# Mutating a minibinder against a Micromonosporaceae RNA pyrophosphohydrolase

Target, RNA pyrophosphohydrolase: MALERIVLVALVDRSGAVLLRNRDERSTTRPDRWSLPGGGAQPKESPEQAAVRIVAEQTGLTISPELRMAWRGRLPDPVAEVYLFATATTATVADIPSDPVPGAIRRRGDYFLEFVPGPDVLSGRSFTPASGYVLGDFLSSMHYRELAARIDPYEIA

Starting minibinder: MSYEEVLALFKREIREHLEENDGTITPSDLFRIYYLVMFKVEDSIDDEVYNRLFAFFREMFRRLQ

Here is the predicted structure of the unmutated complex.
């Protein structure tokens, strides 16, 4: 019986916003099911390889496989190993390939994608459990602050 | 699972955290604990129970900030 390996990726943009996915609300019975880009690692993939593949599949963006791990742990007892990677991105929402849908910010399949400002991420949103579990501590972490600060050196001095 | 059962589980996890952390809990701790519970139970509860628990969690989170 193989241990499930869940890989999540926090992409932090120039303003400190985090790229999140939200399921098309007409296709869900529960409101506000937000998540980080994420999914299962394949049996022969490293967590870093899975992160690159998942981000490409779910967002159309390319990231370096030289990723910094922000967190690793198990959820829930006993079923899954969870890996959170975090990296800066110069991408904007315009760089995300999108299905042609009126009024959508960016749509890929059943999901909308949005860069959400750091202070707004946890406010009023419901998450898929693995994403929710890691985000609170990540957004309070030095790792997040370092990524967010790099993006605007004029404001930090 | 009923709302009462899931709420009891959530409260138990909070109590265990407080016992291990000198009676302290931060907003990020509460957020993490809620999603630990939901990872265990989300497939065992209906939408009404889900939404009631989320509303309870949101109120607790708001009060801690």
């Amino acid at each position: 019986m193989a241990l499930e390996r869940i890989v999540l990726v926090a992409l932090v943009d120039r303003s400190g916003a985090v790229l999140l996915r939200n399921r098309d609300e007409r296709s869900t019975t529960r409101p506000d099911r937000w998540s980080l880009p994420g999914g299962g690692a394949q049996p022969k993939e490293s967590p870093e390889q899975a992160a690159v593949r998942i981000v490409a599949e779910q967002t159309g963006l390319t990231i370096s496989p030289e990723l910094r791990m922000a967190w690793r742990g198990r959820l829930p007892d006993p079923v899954a190993e969870v890996y959170l990677f975090a990296t800066a991105t110069t991408a904007t929402v315009a760089d995300i390939p999108s299905d042609p849908v009126p009024g959508a910010i960016r749509r890929r399949g059943d999901y909308f994608l949005e860069f959400v400002p750091g202070p707004d991420v946890l406010s009023g949103r419901s998450f898929t459990p693995a994403s929710g579990y890691v985000l609170g501590d990540f957004l309070s972490s030095m790792h997040y602050r370092e990524l967010a600060a790099r993006i605007d050196p004029y404001e930090i001095a | 699972m009923s709302y009462e059962e899931v709420l009891a589980l959530f409260k138990r996890e909070i109590r265990e955290h407080l016992e291990e952390n000198d009676g302290t809990i931060t907003p990020s701790d509460l957020f993490r604990i809620y999603y630990l519970v939901m990872f265990k139970v989300e497939d065992s509860i209906d939408d009404e129970v889900y939404n009631r628990l989320f509303a309870f969690f949101r109120e607790m989170f708001r009060r801690l900030q």

All structures and binding effects described here came from computation rather than experiment.

## p.Asp46Thr

Against the starting design, which served as the first template, p.Asp46Thr was predicted to be tolerated. Aspartate and threonine alike only grazed target Arg30 from this binder loop, so the charge probably contributed little. The template was kept.

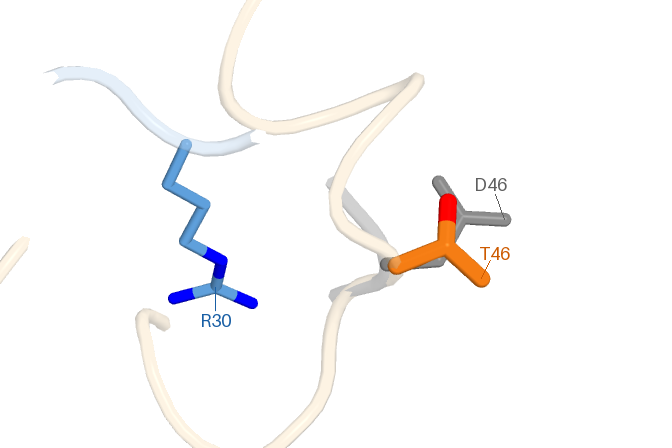
Binder p.Asp46Thr near target Arg30, with the old side chain gray, the new one orange and target residues blue. The close-ups each come from a single predicted structure, whose polar contacts are dashed; only those that persist from model to model count as bonds in the text.

## p.Ser28Glu + p.Glu42Asn + p.Ile45Leu

This mutant ranked worse and was dropped. In binder helix 2, Glu28 lay against target Ser140, giving up serine's hydrogen bond to target Asp137. Asn42 hydrogen-bonded to target Asp32, but neutral asparagine could not keep the salt bridge to target Arg33. Positions 42 and 45 both lost backbone hydrogen bonds to target Arg30, and binder Arg32 lost its salt bridge to Asp137. These polar losses together may explain the decline.

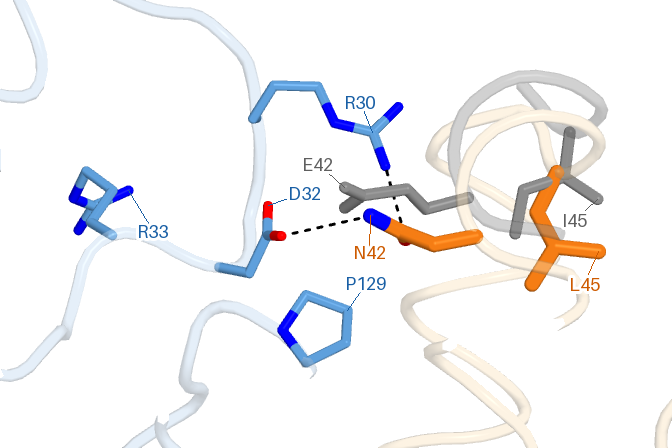
Binder p.Glu42Asn + p.Ile45Leu with target Arg30, Asp32, Arg33 and Pro129.

## p.Tyr35Leu + p.Phe39His + p.Tyr50Asp

Computed binding went down sharply, so the template stayed. In it, binder Tyr35 nestled among target Phe127, Pro129, Gly132 and Tyr133 and hydrogen-bonded to the Phe127 backbone. Phe39 covered target Leu75, Pro76 and Pro129, while Tyr50, in helix 3, engaged target Arg30 and Ser126.

The mutant docked differently: Leu35 met target Trp71 and Tyr133, Asp50 paired with target Arg74, and His39 found no steady partner. Replacing these rings together apparently removed what held the original orientation.

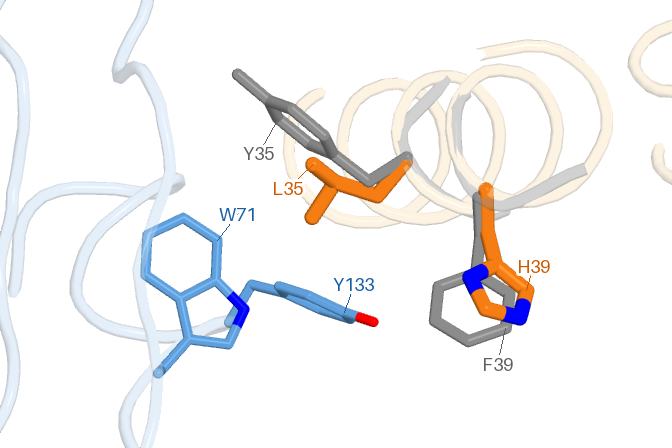
Binder p.Tyr35Leu + p.Phe39His near target Trp71 and Tyr133, with the old binder laid onto the new pose.

## p.Ser28Gln + p.Tyr35Leu + p.Tyr50Gln

This combination was also far inferior by the score and was discarded. It could not be placed reliably on the target, so its contacts were unknown. Leucine lacks the ring and hydroxyl of binder Tyr35, and glutamine lacks the flat face of Tyr50, but no single mutation could be blamed.

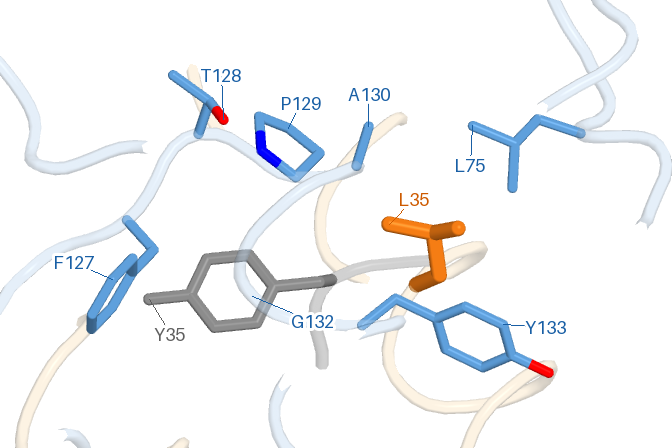
Binder p.Tyr35Leu with target Phe127, Pro129, Gly132 and Tyr133.

## p.Arg32Gln + p.Tyr35His + p.Phe39His

The mutant ranked level with the template, which was retained. Binder His35 reproduced tyrosine's packing and its hydrogen bond to the target Phe127 backbone, suggesting that another polar ring could serve there. His39 now stayed in place and hydrogen-bonded to the backbone of target Pro76 and Pro78. Gln32 traded the salt bridge with target Asp137 for a hydrogen bond to the target Tyr133 backbone. Gains and losses may have cancelled.

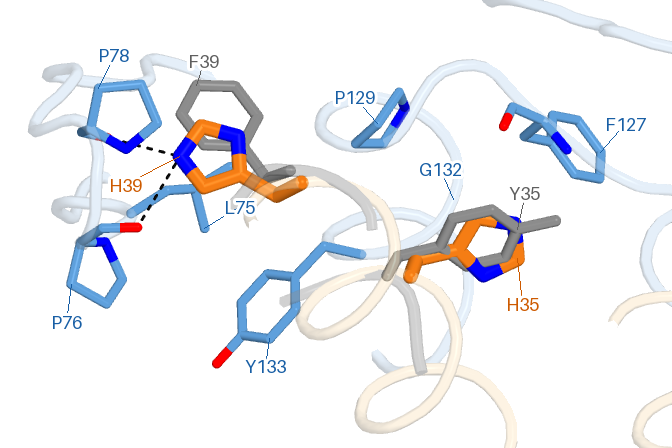
Binder p.Tyr35His + p.Phe39His with target Pro76, Pro78, Phe127 and Tyr133.

## p.Phe31Ser + p.Leu36Phe + p.Tyr50Glu

The modelled interaction got much weaker, and the mutant was set aside. Binder Ser31 still reached target Leu122 but no longer Phe127 or Gly132, while Phe36 rested on target Tyr133 as leucine had. Glu50 formed salt bridges with target Arg30 and Arg33, yet lost tyrosine's packing against Arg30 and its hydrogen bond to target Ser126. Complementary charge was evidently not enough to rescue this combination.

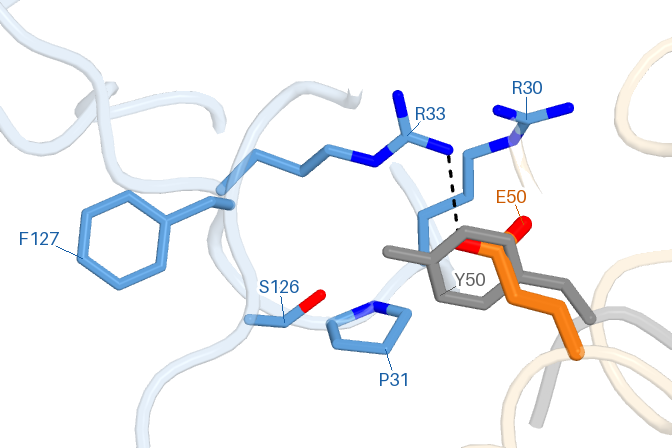
Binder p.Tyr50Glu with target Arg30, Arg33 and Ser126.

## p.Phe39Trp

Computed binding went up with p.Phe39Trp, and this mutant became the template. The binder's larger ring kept target Leu75 and Pro129 and extended to Ile6, Pro78 and Ala80. It also hydrogen-bonded to the backbone of target Pro76 and Pro78, which phenylalanine's side chain cannot do. Tryptophan probably suited this pocket because it combines a broad hydrophobic surface with an NH donor for exposed carbonyls.

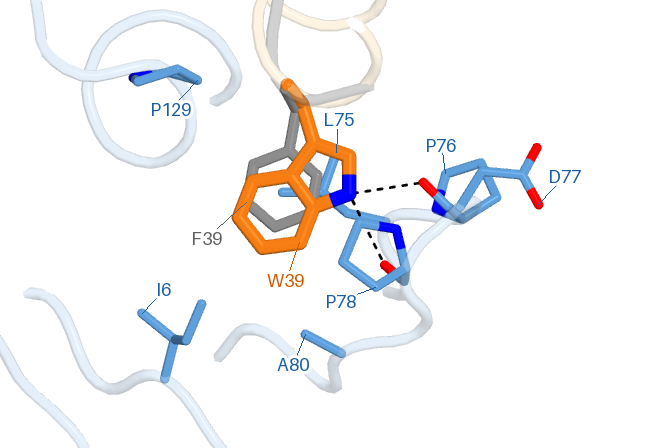
Binder p.Phe39Trp with target Ile6, Leu75, Pro76, Pro78, Ala80 and Pro129.

## p.Leu36Lys + p.Lys40Glu + p.Glu42Tyr

Together these mutations were predicted to be damaging, and none was kept. Binder Lys36 preserved leucine's contacts with target Pro76 and Tyr133. Glu40, however, put a negative charge near target Asp77, which lysine had only brushed. Tyr42 gained contacts with target Arg30 and Asp32 but gave up the Arg33 salt bridge. Poorer charge matching was a plausible cause.

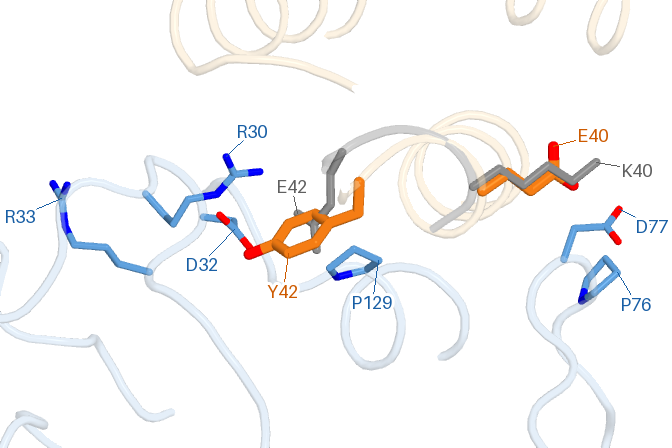
Binder p.Lys40Glu + p.Glu42Tyr with target Arg30, Asp32, Arg33 and Asp77.

## p.Met38Val + p.Trp39Gln + p.Asp47Ser

This mutant ranked far worse and was rejected, with no trustworthy docking to inspect. Binder Met38 had been marginal, but Trp39 had filled its pocket and Asp47 had formed a salt bridge with target Arg30. Losing the large ring was a likely contributor, though it was not tested alone.

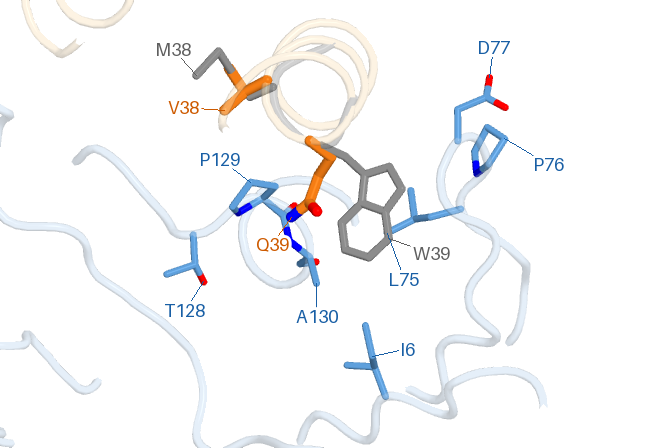
Binder p.Met38Val + p.Trp39Gln near target Leu75, Pro76 and Pro129, with the mutant laid onto the template's pose.

## p.Arg32Trp + p.Lys40His + p.Tyr50Trp

Predicted binding fell steeply, leaving the template unchanged and the mutant's placement uncertain. Tryptophan could not reproduce binder Arg32's salt bridge to target Asp137, and it may have fitted poorly where Tyr50 lay against target Arg30 and Pro31. Lys40 had contributed little contact.

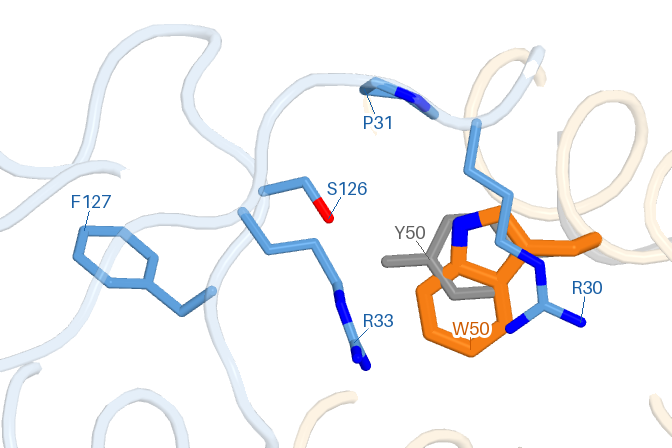
Binder p.Tyr50Trp near target Arg30, Pro31 and Ser126, with the mutant laid onto the template's pose.

## p.Tyr35Met + p.Lys40Asn + p.Tyr50Gln

The modelled interaction became far weaker, and this mutant was also dropped. No dependable arrangement emerged. Flexible side chains had replaced binder Tyr35 and Tyr50, whose rigid rings both packed and hydrogen-bonded, and that probably mattered more than changing the peripheral Lys40.

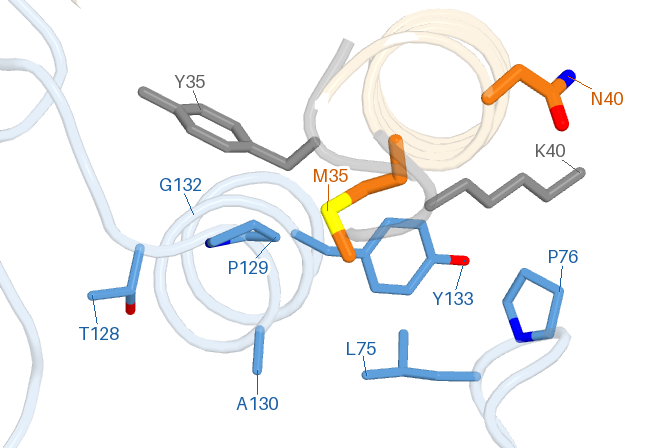
Binder p.Tyr35Met + p.Lys40Asn with target Pro76, Pro129, Gly132 and Tyr133.

## p.Asp46Trp + p.Asp47Leu + p.Phe54Tyr

By the score, this mutant was greatly inferior to the template, which stayed. Its position on the target was unresolved. Leucine could not make binder Asp47's polar contacts with target Thr29 and Arg30. Trp46 added bulk nearby, and Tyr54 added a hydroxyl where phenylalanine met target Pro31, Arg125 and Ser126. Any of these could have contributed.

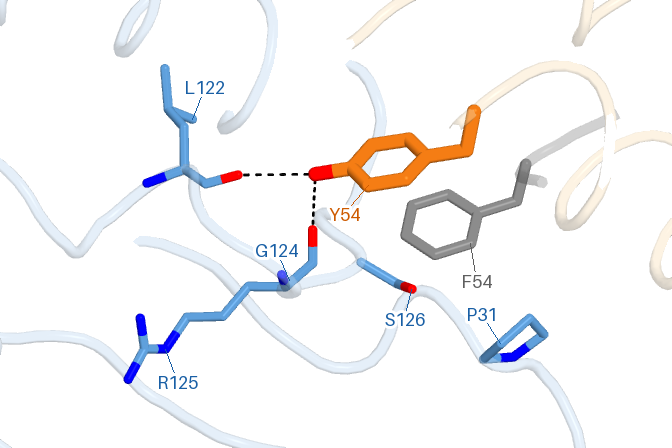
Binder p.Phe54Tyr with target Pro31, Arg125 and Ser126.

## p.Asp47Asn

Computed binding was essentially unchanged by p.Asp47Asn, which was not adopted. At the start of binder helix 3, asparagine replaced the salt bridge to target Arg30 with a hydrogen bond and also bonded to the target Thr29 backbone. Hydrogen bonding without a charge thus seemed sufficient here.

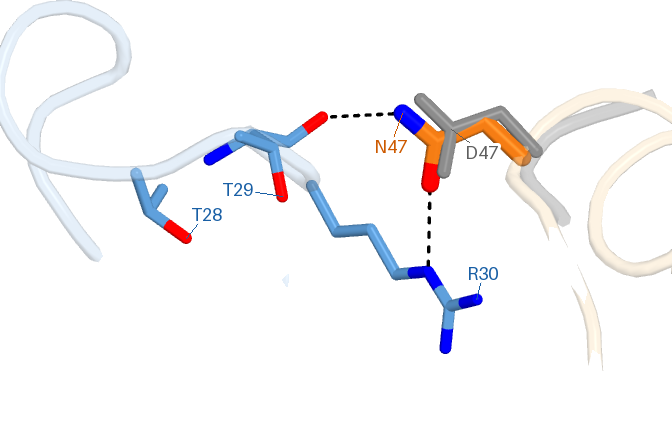
Binder p.Asp47Asn with target Thr28, Thr29 and Arg30.

## p.Phe31Ala + p.Arg32Lys + p.Arg58Gln

This set was predicted to be advantageous, and all its mutations entered the template. Binder Ala31 surrendered most of phenylalanine's packing. Lys32 kept the salt bridge to target Asp137 while lying along Tyr133 and Gly136. Where Arg58 had only skimmed target Gly124, Gln58 hydrogen-bonded to the backbone of Leu122 and Gly124 and rested against Ser123.

Elsewhere, binder Tyr35 gained a hydrogen bond to the target Arg125 backbone, Ser28 switched its hydrogen bonding from target Asp137 to Gly136 and Ser140, and Asp29 no longer sat near the like-charged Asp137. Smaller side chains may have let the helices settle more favorably, but the credit belonged to the set.

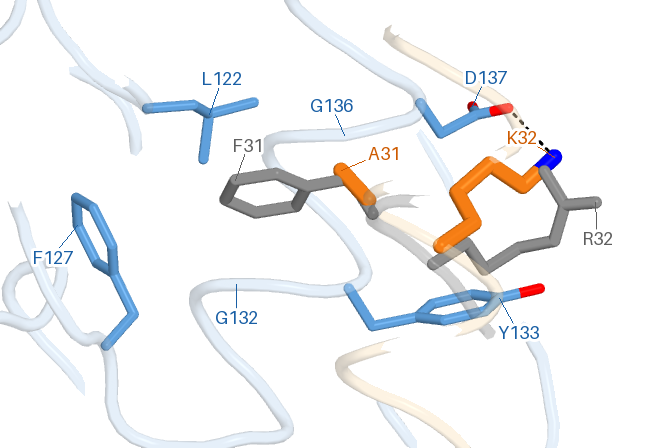
Binder p.Phe31Ala + p.Arg32Lys with target Leu122, Phe127, Tyr133, Gly136 and Asp137.

## p.Met38Ala + p.Lys40Tyr + p.Asn51Phe

The mutant ranked about the same as the new template and was not carried forward. Binder Ala38 still touched target Pro129, Tyr40 leaned on target Asp77, and Phe51, like asparagine, hardly reached target Pro31. These positions appeared to be permissive edges of the interface.

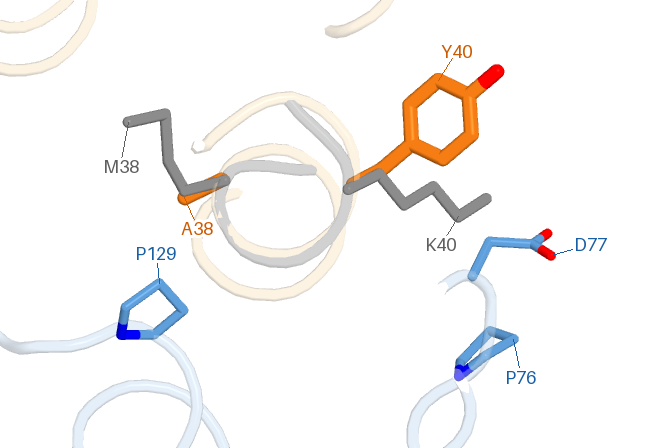
Binder p.Met38Ala + p.Lys40Tyr with target Pro76, Asp77 and Pro129.

## p.Leu36Phe

On its own, p.Leu36Phe was predicted to be tolerated, and the template kept leucine. Both binder side chains lay against target Pro76 and Tyr133, so the ring found no new partner. Binder Glu42 lost its backbone hydrogen bond to target Arg30 without evident cost.

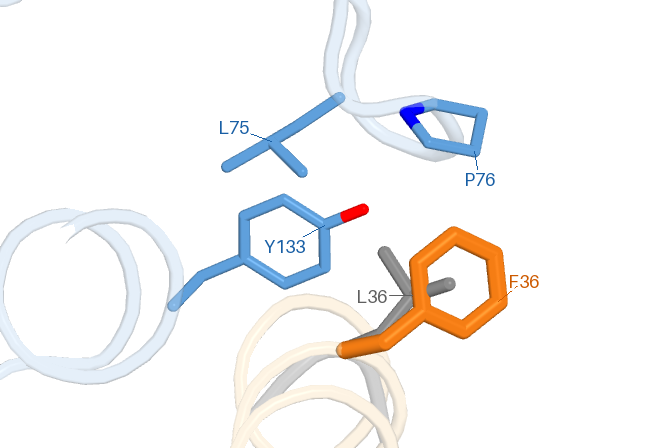
Binder p.Leu36Phe with target Leu75, Pro76 and Tyr133.

## p.Tyr35Leu + p.Lys40Trp + p.Gln65Tyr

Computed binding went down heavily, and the mutant, which had no credible docked structure, was discarded. Binder Lys40 and the terminal Gln65 had made only glancing contacts, and position 40 had already accepted a ring. Suspicion therefore fell on the loss of Tyr35, with its packing and its hydrogen bonds to the backbone of target Arg125 and Phe127.

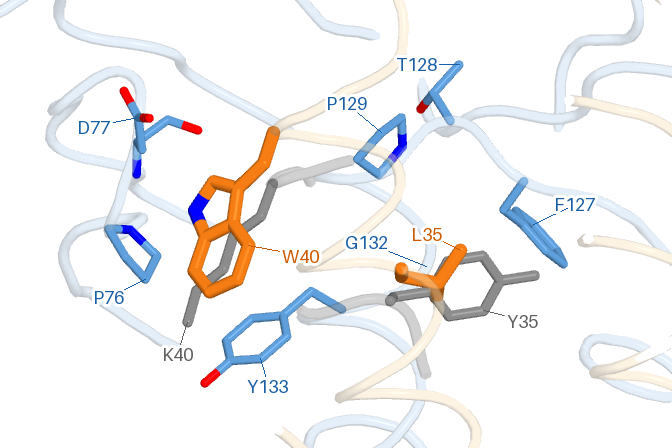
Binder p.Tyr35Leu + p.Lys40Trp with target Asp77, Phe127, Pro129 and Tyr133.

## The final design and what the target wants

The best design carried p.Phe31Ala + p.Arg32Lys + p.Phe39Trp + p.Arg58Gln. It ranked far better than the start, and its interface was predicted with confidence.

Final minibinder: MSYEEVLALFKREIREHLEENDGTITPSDLAKIYYLVMWKVEDSIDDEVYNRLFAFFQEMFRRLQ

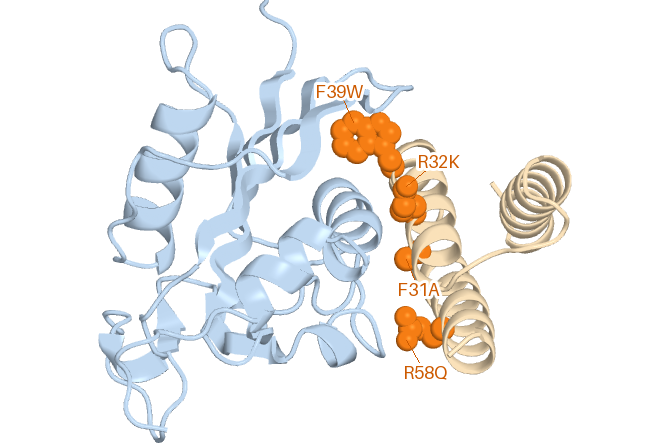
The final complex, with the target pale blue, the binder pale orange and side chains that differ from the start as orange spheres.

The predictions favored rings that both pack and hydrogen-bond. Tryptophan at binder position 39, filling the pocket around target Leu75 and Pro78, gave the only gain traced to a single mutation. Position 35 favored tyrosine beside target Phe127 and Tyr133, with histidine tolerated in one combination. Tyr50 was best left against target Arg30 and Ser126: every mutant replacing it fared far worse, although each carried other mutations.

Around these anchors, the models favored binder Lys32 facing target Asp137, Glu42 facing Arg33, aspartate or asparagine at 47 beside Thr29 and Arg30, and Phe54 against Arg125 and Ser126. Gln58, bonded to the target backbone, was favored together with Ala31 and Lys32. Binder positions 36, 38, 40, 46 and 51 accepted some substitutions without predicted gain.

Judging mostly from combined mutations, the predictions argued against non-aromatic side chains at binder positions 35, 39 and 50, tryptophan at 50, loss of the acid at 42, and a negative charge at 40 beside target Asp77.